# A Nanobody on a Methylamine Utilization Protein

## The starting design and how it sits

The target was a methylamine utilization protein from Candidatus Rokubacteria, possibly a single domain of it. The binder was a nanobody of 125 residues.

Target sequence: MTERIARLAALVPFGLLGLLQPAAAQDCKTTHEVEITFQGARGFKPRELHVRVGDCVRWVNETHIEHSAVAVDRSFHTGTLMPGSANVIKFDTPGDVPYTCGPHPPMVGKIVVEP

Starting design: QVQLVESGGGVVQTGDSLMLSCTVSGHISSNSLYGWFRQTPRKQREFVAAINVVVDITIYGNSVKGRFTVSRDNAKNMVYLRMNSLKPEDTAVYFCAVIEADYSGYSYSWGNYYWGQGTQVTVSS

Residues are numbered sequentially along each chain, not by an antibody scheme. Every verdict on binding below comes from a score computed on a predicted interface; neither the structures nor the outcomes were measured.

In the starting model, the binder's three loops gathered around a proline-rich stretch of the target, Pro103 to Pro106. From the first loop, the Asn31 side chain hydrogen-bonded to the backbone of target Pro103, and Leu33 packed against Pro105 and Val108. From the second, Asn52 lay on Pro106 and Ile59 on Pro98 and Val108. The long third loop placed Ala101 and Tyr103 on Pro103, Tyr106 and Tyr108 on His77, and Trp110 on Arg74. Its Asp102 and Gly105 paired backbone to backbone with target Gly102 and Thr80. At the framework edge, Phe47 packed on Val72 and Pro98, Asn62 on Gly95 and Asp96, and Lys65 sat near target Lys110, a like charge.

## The second loop and the long third loop

The first design combined p.Asn52Asp, at the Pro106 contact, with p.Asp102Gln, at the backbone pairing with Gly102. For this pair, the model expected binding to fall sharply, and the starting design remained the working design. Neither new residue could be placed reliably. One plausible reason is that a negative charge at position 52 gains nothing from a nonpolar proline.

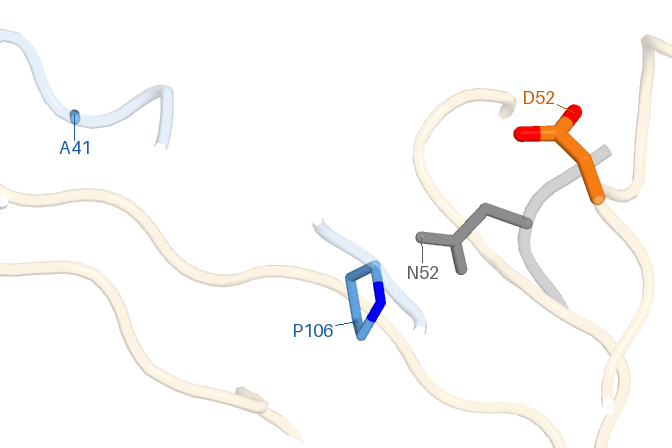
Binder change p.Asn52Asp near target Ala41 and Pro106, with the old side chain in gray, the new one in orange and the target's residues in blue. Only one of the repeated predictions is pictured each time, with dashes for its possible hydrogen bonds; some don't hold up in repeat predictions, and the text doesn't count them.

The next design carried p.Gly105Ser, at the backbone pairing with Thr80, and p.Ser109Gly, where the serine had no steady contact. With both changes, the complex was predicted to form far more readily, so this became the working design. The binder shifted on the target. Ser105 made no steady contact, while the backbone of Gly109 hydrogen-bonded to His77. Ile57 now packed on Ala41, and Ile59 on the target's own Gly109 and Lys110; Asp102 lost its pairing and Tyr103 its packing on Pro103. Glycine's small size may have helped the loop settle, but the two changes were not separated.

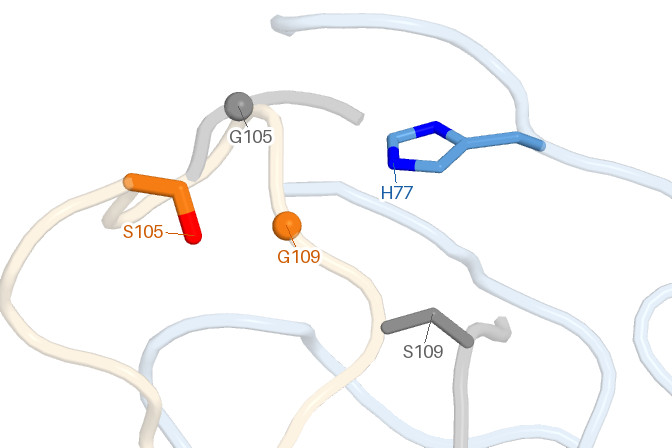
Binder changes p.Ser109Gly and p.Gly105Ser near target His77, with the old binder laid onto the new pose.

Another design joined p.Asn52Asp, again at Pro106, to p.Tyr108His, where the tyrosine's backbone hydrogen-bonded to His77. Introduced together, they were computed to impair binding severely, and the working design stood. Neither residue settled into a dependable position. As before, an acid facing Pro106 had no evident partner, though the histidine may have contributed.

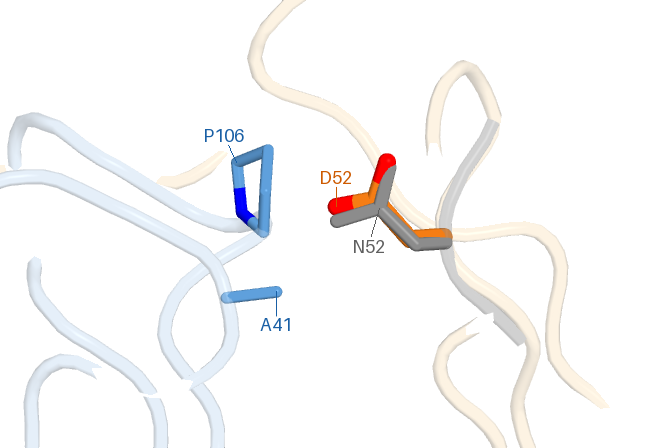
Binder change p.Asn52Asp beside target Ala41 and Pro106, laid onto the earlier design's pose.

The same loop then received p.Asn52Phe, replacing the asparagine on Pro106, and p.Ile57Pro, replacing an isoleucine packed on Ala41 and Arg42. Compared with the working design, the pair was predicted to produce much looser binding and was set aside. Phe52 did pack widely, on Thr100, Pro105, Pro106 and Val108, but Pro57 only grazed Pro106 and Val108. The pose shifted, Asn31 lost its hydrogen bond, and Leu33 left Pro105 and Val108 for Val72. The bulky phenylalanine probably displaced Leu33 from that surface.

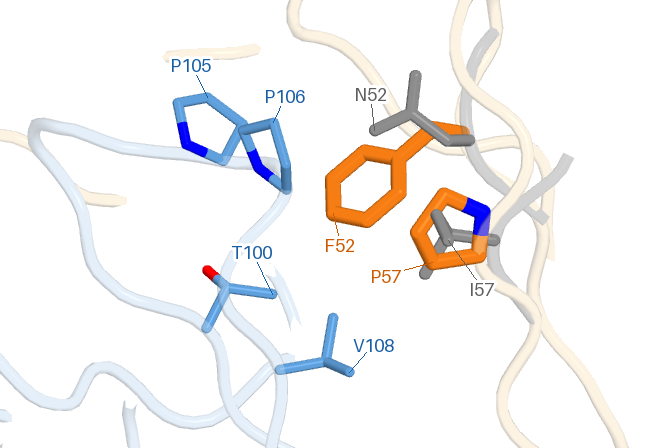
Binder changes p.Asn52Phe and p.Ile57Pro among target Thr100, Pro105, Pro106 and Val108, with the old binder laid onto the new pose.

## The first loop and the third loop's aromatics

One design paired p.Asn31Asp, at the side-chain hydrogen bond to the Pro103 backbone, with p.Tyr106Gly, where the tyrosine packed on Glu66 and Pro103. Scored by the model, it was judged strongly detrimental, and the working design was unchanged. Asp31 made only faint contact with Gln39, Pro105 and Pro106, and Gly106 made none that lasted. Tyr103 regained Pro103, but Ser107 lost its contacts with Glu66, Ser68 and Pro103. Glycine has no side chain with which to replace the tyrosine's packing, a likely part of the cost.

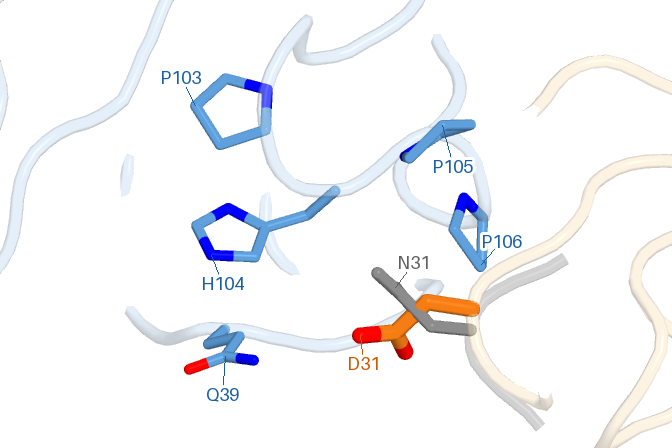
Binder change p.Asn31Asp near target Gln39 and the stretch from Pro103 to Pro106.

Next came p.Asn31Ile, at the same hydrogen bond, with p.Ser32Lys, where the serine had only brushed Pro106. With these changes, binding was predicted to be far poorer, and they were not kept. The model could not position either residue with confidence. Isoleucine's side chain cannot hydrogen-bond, which probably mattered, although Lys32 came with it.

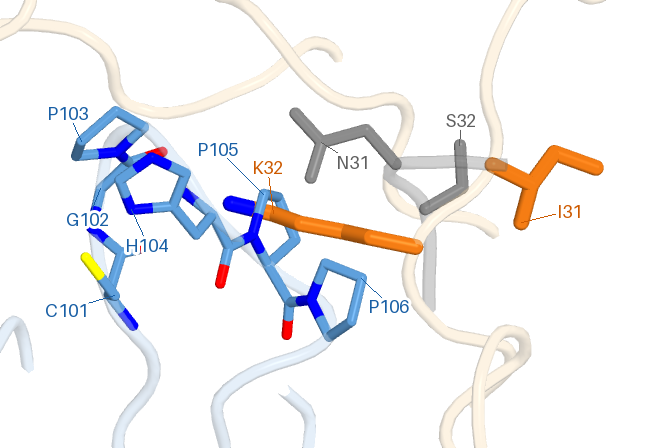
Binder changes p.Ser32Lys and p.Asn31Ile against target residues Cys101 to Pro106, laid onto the earlier design's pose.

A single change, p.Gly109Tyr, followed at the backbone hydrogen bond to His77. The model expected binding to fall sharply, so Gly109 stayed. Tyr109 lost that bond and merely skimmed Val70 and Arg74. Ile59 also lost its packing on the target's Gly109 and Lys110, and Ser107 its hydrogen bond to Glu66. The likely cause is this wider disturbance, more than the loss of any one bond.

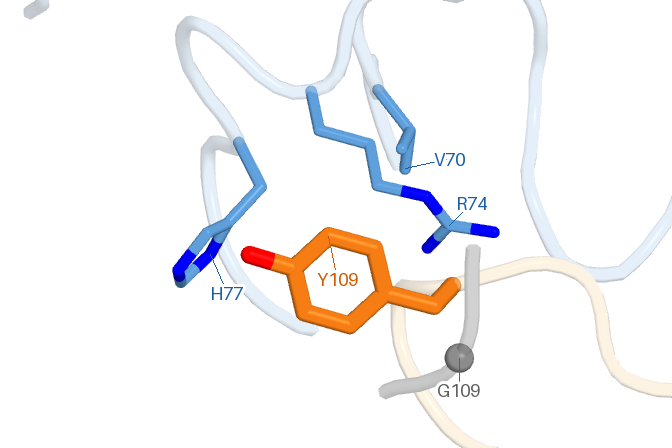
Binder change p.Gly109Tyr near target Val70, Arg74 and His77.

Then p.Asn31Tyr, again at the Pro103 backbone, was combined with p.Trp110Lys, where the tryptophan packed on Val70, Arg74, Phe76 and His77. With both in the binder, the complex was predicted to form far less readily, and the working design was retained. No trustworthy placement emerged for either. A lysine beside positively charged Arg74, without the tryptophan's aromatic surface, is a likely contributor.

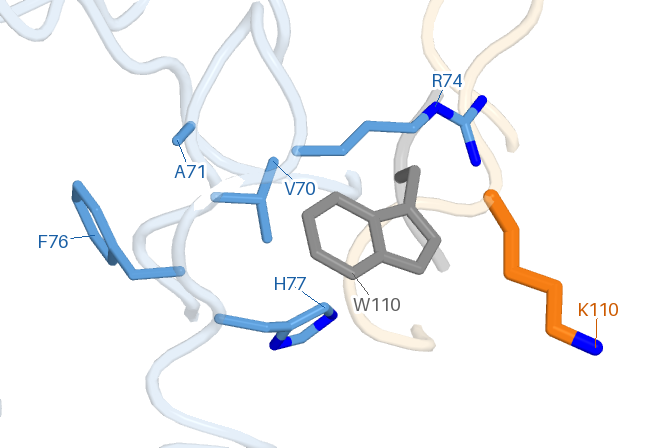
Binder change p.Trp110Lys among target Val70, Ala71, Arg74, Phe76 and His77, laid onto the earlier design's pose.

The next design held p.Ala101Phe, where the alanine packed on Pro103 and Pro105, and p.Tyr106Lys, where the tyrosine met Glu66 and Pro103. Together they were computed to impair binding greatly, and neither was carried forward. Both new side chains were left without a reliable position. Phenylalanine is much larger than alanine and may not have fitted between the loop and the prolines.

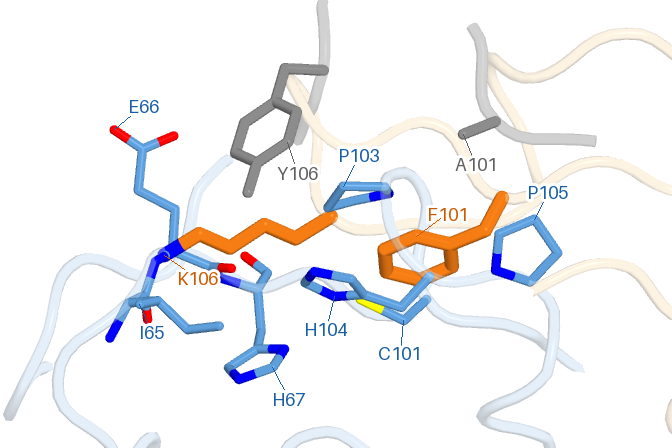
Binder changes p.Tyr106Lys and p.Ala101Phe near target Glu66, Pro103 and Pro105, laid onto the earlier design's pose.

## The second loop and its neighbors

Two conservative changes came next: p.Val55Ile, where the valine lightly touched Ala41, and p.Ile57Leu, where the isoleucine packed on Ala41 and Arg42. Relative to the working design, they were predicted to give much looser binding and were dropped. Ile55 touched Ala41 as lightly as before, while Leu57 added Arg47 and Val108. Asp102 and Tyr103 also gained contacts, whereas Tyr106 lost Pro103 and Ser107 lost Glu66 and Ser68. These mixed contacts do not explain so large a drop.

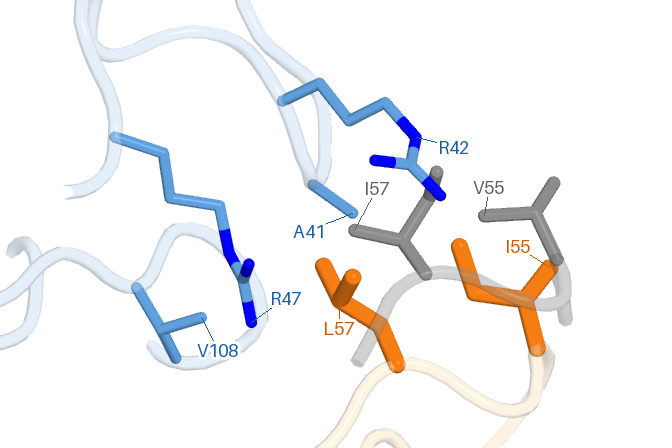
Binder changes p.Ile57Leu and p.Val55Ile near target Ala41, Arg42, Arg47 and Val108.

The following design made p.Asn52Pro alone, at the Pro106 contact. The model's verdict was beneficial, by a plain margin, and Pro52 entered the working design. It still packed on Pro106. Tyr108 gained Gly102 and Pro103, while Tyr106 lost Glu66 and Pro103, and Ser107 lost its bond to Glu66. A compact, nonpolar side chain plausibly suits a proline surface better than a polar one.

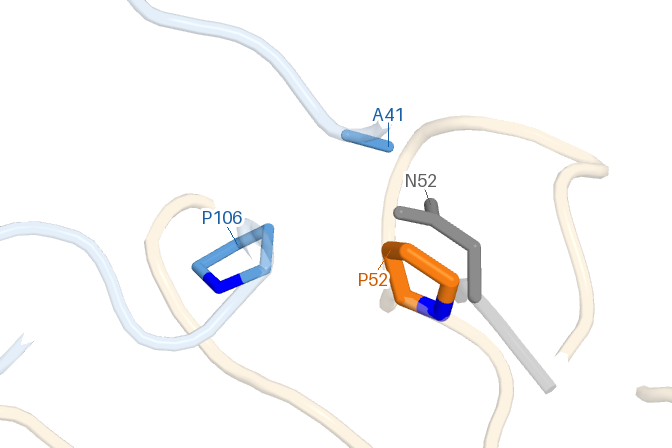
Binder change p.Asn52Pro facing target Ala41 and Pro106.

Position 52 was then altered again, by p.Pro52Met, alongside p.Asn31Phe at the hydrogen bond to Pro103. Binding was likely to be far poorer by the model's reckoning, and both were rejected. Neither residue had a well-defined predicted position. Phenylalanine cannot replace asparagine's side-chain hydrogen bond, a probable factor; the methionine's share is unknown.

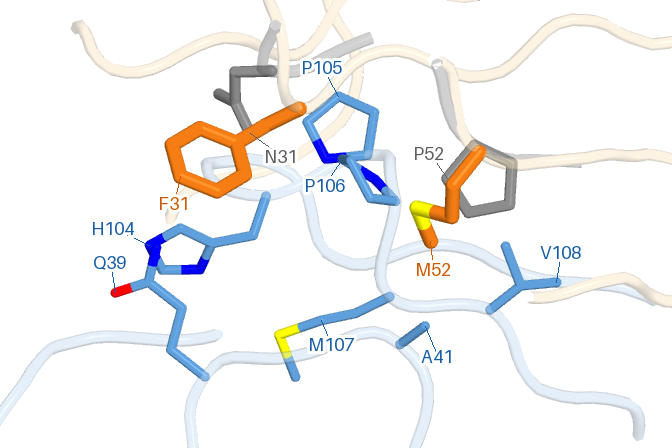
Binder changes p.Pro52Met and p.Asn31Phe near target Pro105, Pro106 and Val108, laid onto the earlier design's pose.

Another pair comprised p.Ile59Met, where the isoleucine packed on the target's Val108, Gly109 and Lys110, and p.Asp102Phe, where the aspartate had no steady contact. For this pair the model expected binding to rise plainly, and it became the working design. In a shifted pose, Met59 packed on Pro98, Thr100 and Val108, while Phe102 packed on Gly102 and paired with its backbone. Leu33 reached Thr100, and Phe47 reached Val72 and Asp73. The added nonpolar contact probably helped, but credit cannot be divided between the two.

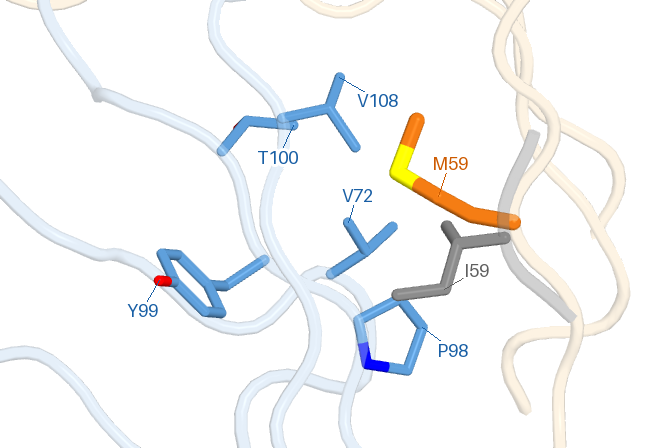
Binder change p.Ile59Met near target Pro98, Thr100 and Val108, with the old binder laid onto the new pose.

## The first and third loops together

The next design combined p.Leu33Ser, where the leucine packed on Thr100 and Pro105, with p.Gly111Pro, at a glycine without steady contact. With these changes, the complex was predicted to form far less readily, and the working design was kept. Both positions came out uncertain in the model. Serine is small and polar, so it probably could not replace leucine's packing.

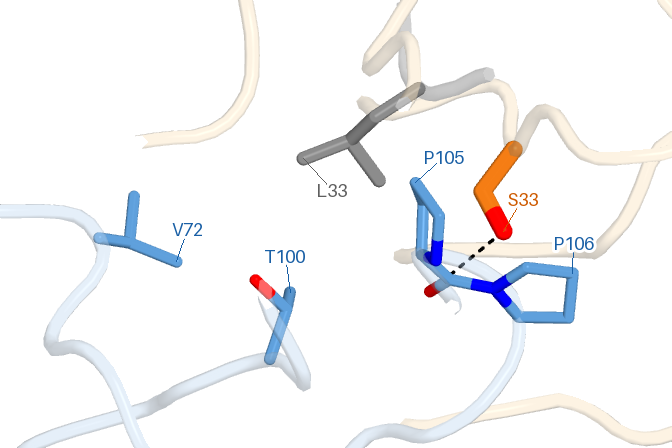
Binder change p.Leu33Ser near target Thr100, Pro105 and Pro106.

Then p.Tyr108Arg, at a slight contact with His77, was joined to p.Gly109Trp, at the backbone hydrogen bond to His77. Their introduction was computed to have almost no effect on binding, and the working design was not replaced. Arg108 found no lasting contact, and Trp109 came only marginally near Arg74. Tyr108 had little contact to lose; why losing the Gly109 bond cost nothing is not evident.

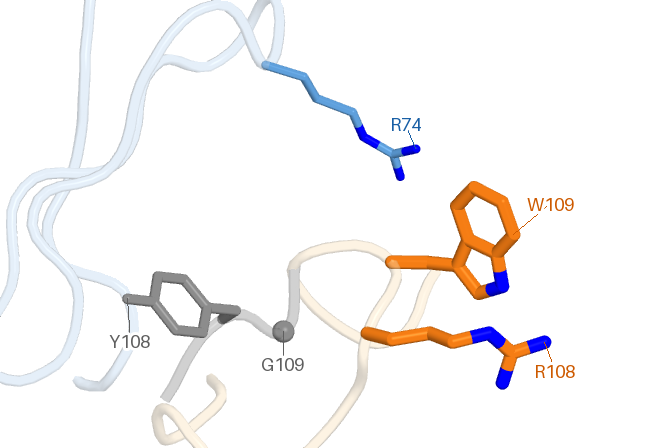
Binder changes p.Tyr108Arg and p.Gly109Trp near target Arg74, with the old binder laid onto the new pose.

A further design set p.Asn31Thr, at the Pro103 backbone, beside p.Ser104Thr, where the serine's backbone hydrogen-bonded to Glu66. Against the working design, it was predicted to produce plainly looser binding, and it was declined. Thr31 barely met Pro105 and Pro106. Thr104 bonded to Thr80 through both backbone and side chain, while Gly109 lost His77. Threonine's shorter side chain probably could not keep asparagine's hydrogen bond.

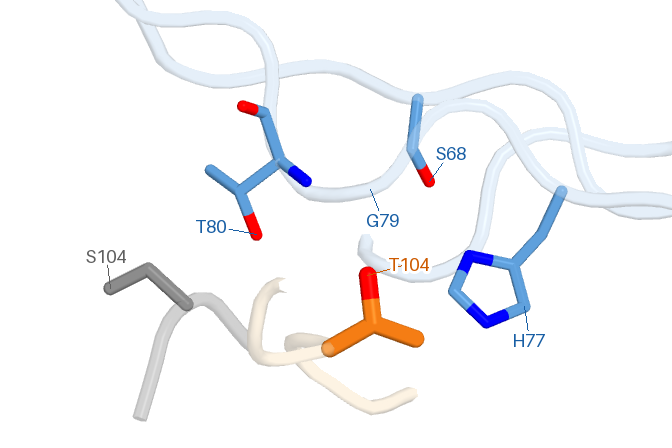
Binder change p.Ser104Thr near target Ser68, His77 and Thr80, with the old binder laid onto the new pose.

Two aromatic positions changed next: p.Tyr108Lys, at the faint His77 contact, and p.Trp110Tyr, where the tryptophan packed on Val70, Arg74, Phe76 and His77. The model scored the pair as inconsequential, and the working design stayed in place. Lys108 made no steady contact. Tyr110 kept all but Phe76 and added a side-chain hydrogen bond to the Arg74 backbone, though Gly109 lost its bond to His77. Tyrosine probably preserved enough aromatic surface.

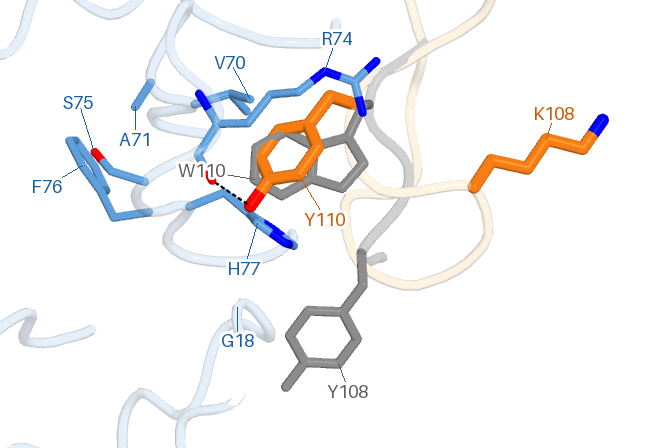
Binder changes p.Trp110Tyr and p.Tyr108Lys near target Val70, Arg74 and His77.

The single change p.Tyr103Trp followed, where the tyrosine packed on Pro103. Binding was predicted to be comparable, so the tyrosine remained. Trp103 kept Pro103 and added Glu66. One aromatic residue likely served much as the other.

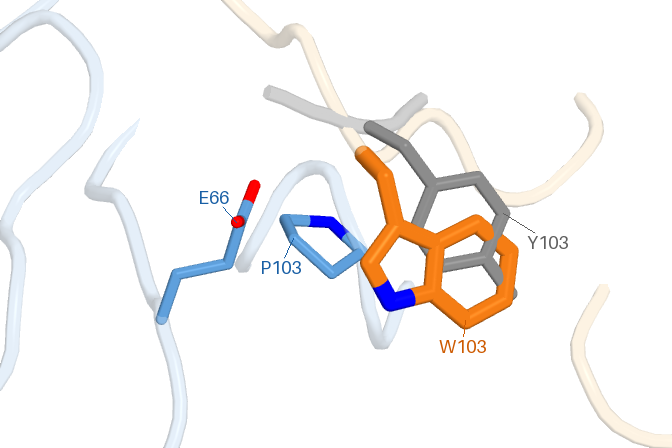
Binder change p.Tyr103Trp near target Glu66 and Pro103.

The last design paired p.Ser32Phe, at a glancing contact with Pro105, with p.Tyr113Leu, where the tyrosine packed on and hydrogen-bonded to Arg74. The model expected binding to fall sharply, and neither change was adopted. Phe32 only skirted Pro106, and Leu113 had no steady contact. The pose shifted: Trp110 gained Val72, but Val54 lost Pro106, Ser104 lost Glu66 and Gly109 lost His77. Leucine's side chain cannot hydrogen-bond to Arg74, a likely part of the loss.

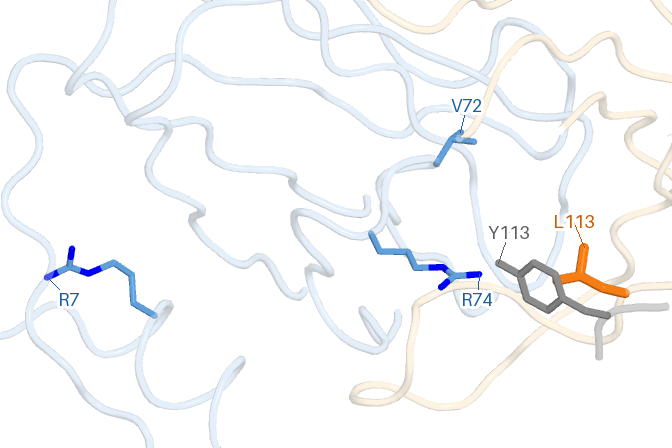
Binder change p.Tyr113Leu near target Arg7, Val72 and Arg74.

## The finished complex

The overall best was therefore the design carrying p.Asn52Pro, p.Ile59Met, p.Asp102Phe, p.Gly105Ser and p.Ser109Gly, predicted to bind far better than the start. In its model, Lys65 formed a salt bridge with target Asp96.

Final design: QVQLVESGGGVVQTGDSLMLSCTVSGHISSNSLYGWFRQTPRKQREFVAAIPVVVDITMYGNSVKGRFTVSRDNAKNMVYLRMNSLKPEDTAVYFCAVIEAFYSSYSYGWGNYYWGQGTQVTVSS

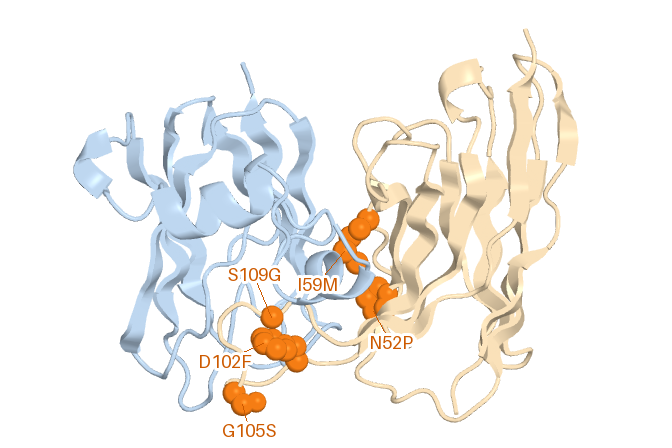
The whole final complex, with the target in pale blue, the binder in pale orange and the side chains that differ from the start as orange spheres.

## What this target wants from a binder

The predictions favored a nonpolar surface against the target's prolines, framed by a few well-placed polar contacts. At position 52, compact proline had the clearest support, because it was tested alone; aspartate, phenylalanine and methionine all fell, but always with a partner. Leu33 and Met59 supplied nonpolar packing around Thr100, though neither was tested alone.

Position 31 favored asparagine, whose side chain held the Pro103 backbone. Aspartate, isoleucine, tyrosine, phenylalanine and threonine all accompanied poorer predictions, again never in isolation. Position 110 appeared to need an aromatic residue near Arg74 and His77: tyrosine was tolerated, while lysine was part of a failing pair. Position 103 accepted tyrosine or tryptophan, and Tyr113 seemed worth keeping for Arg74.

Position 109 calls for caution. Tyrosine was strongly unfavorable in an earlier design, yet tryptophan was tolerated later alongside a change at 108, so glycine's value appears to depend on its surroundings. Overall, the predictions advise against an acid facing Pro106, loss of the Asn31 hydrogen bond, and removal of aromatic surface beside Arg74.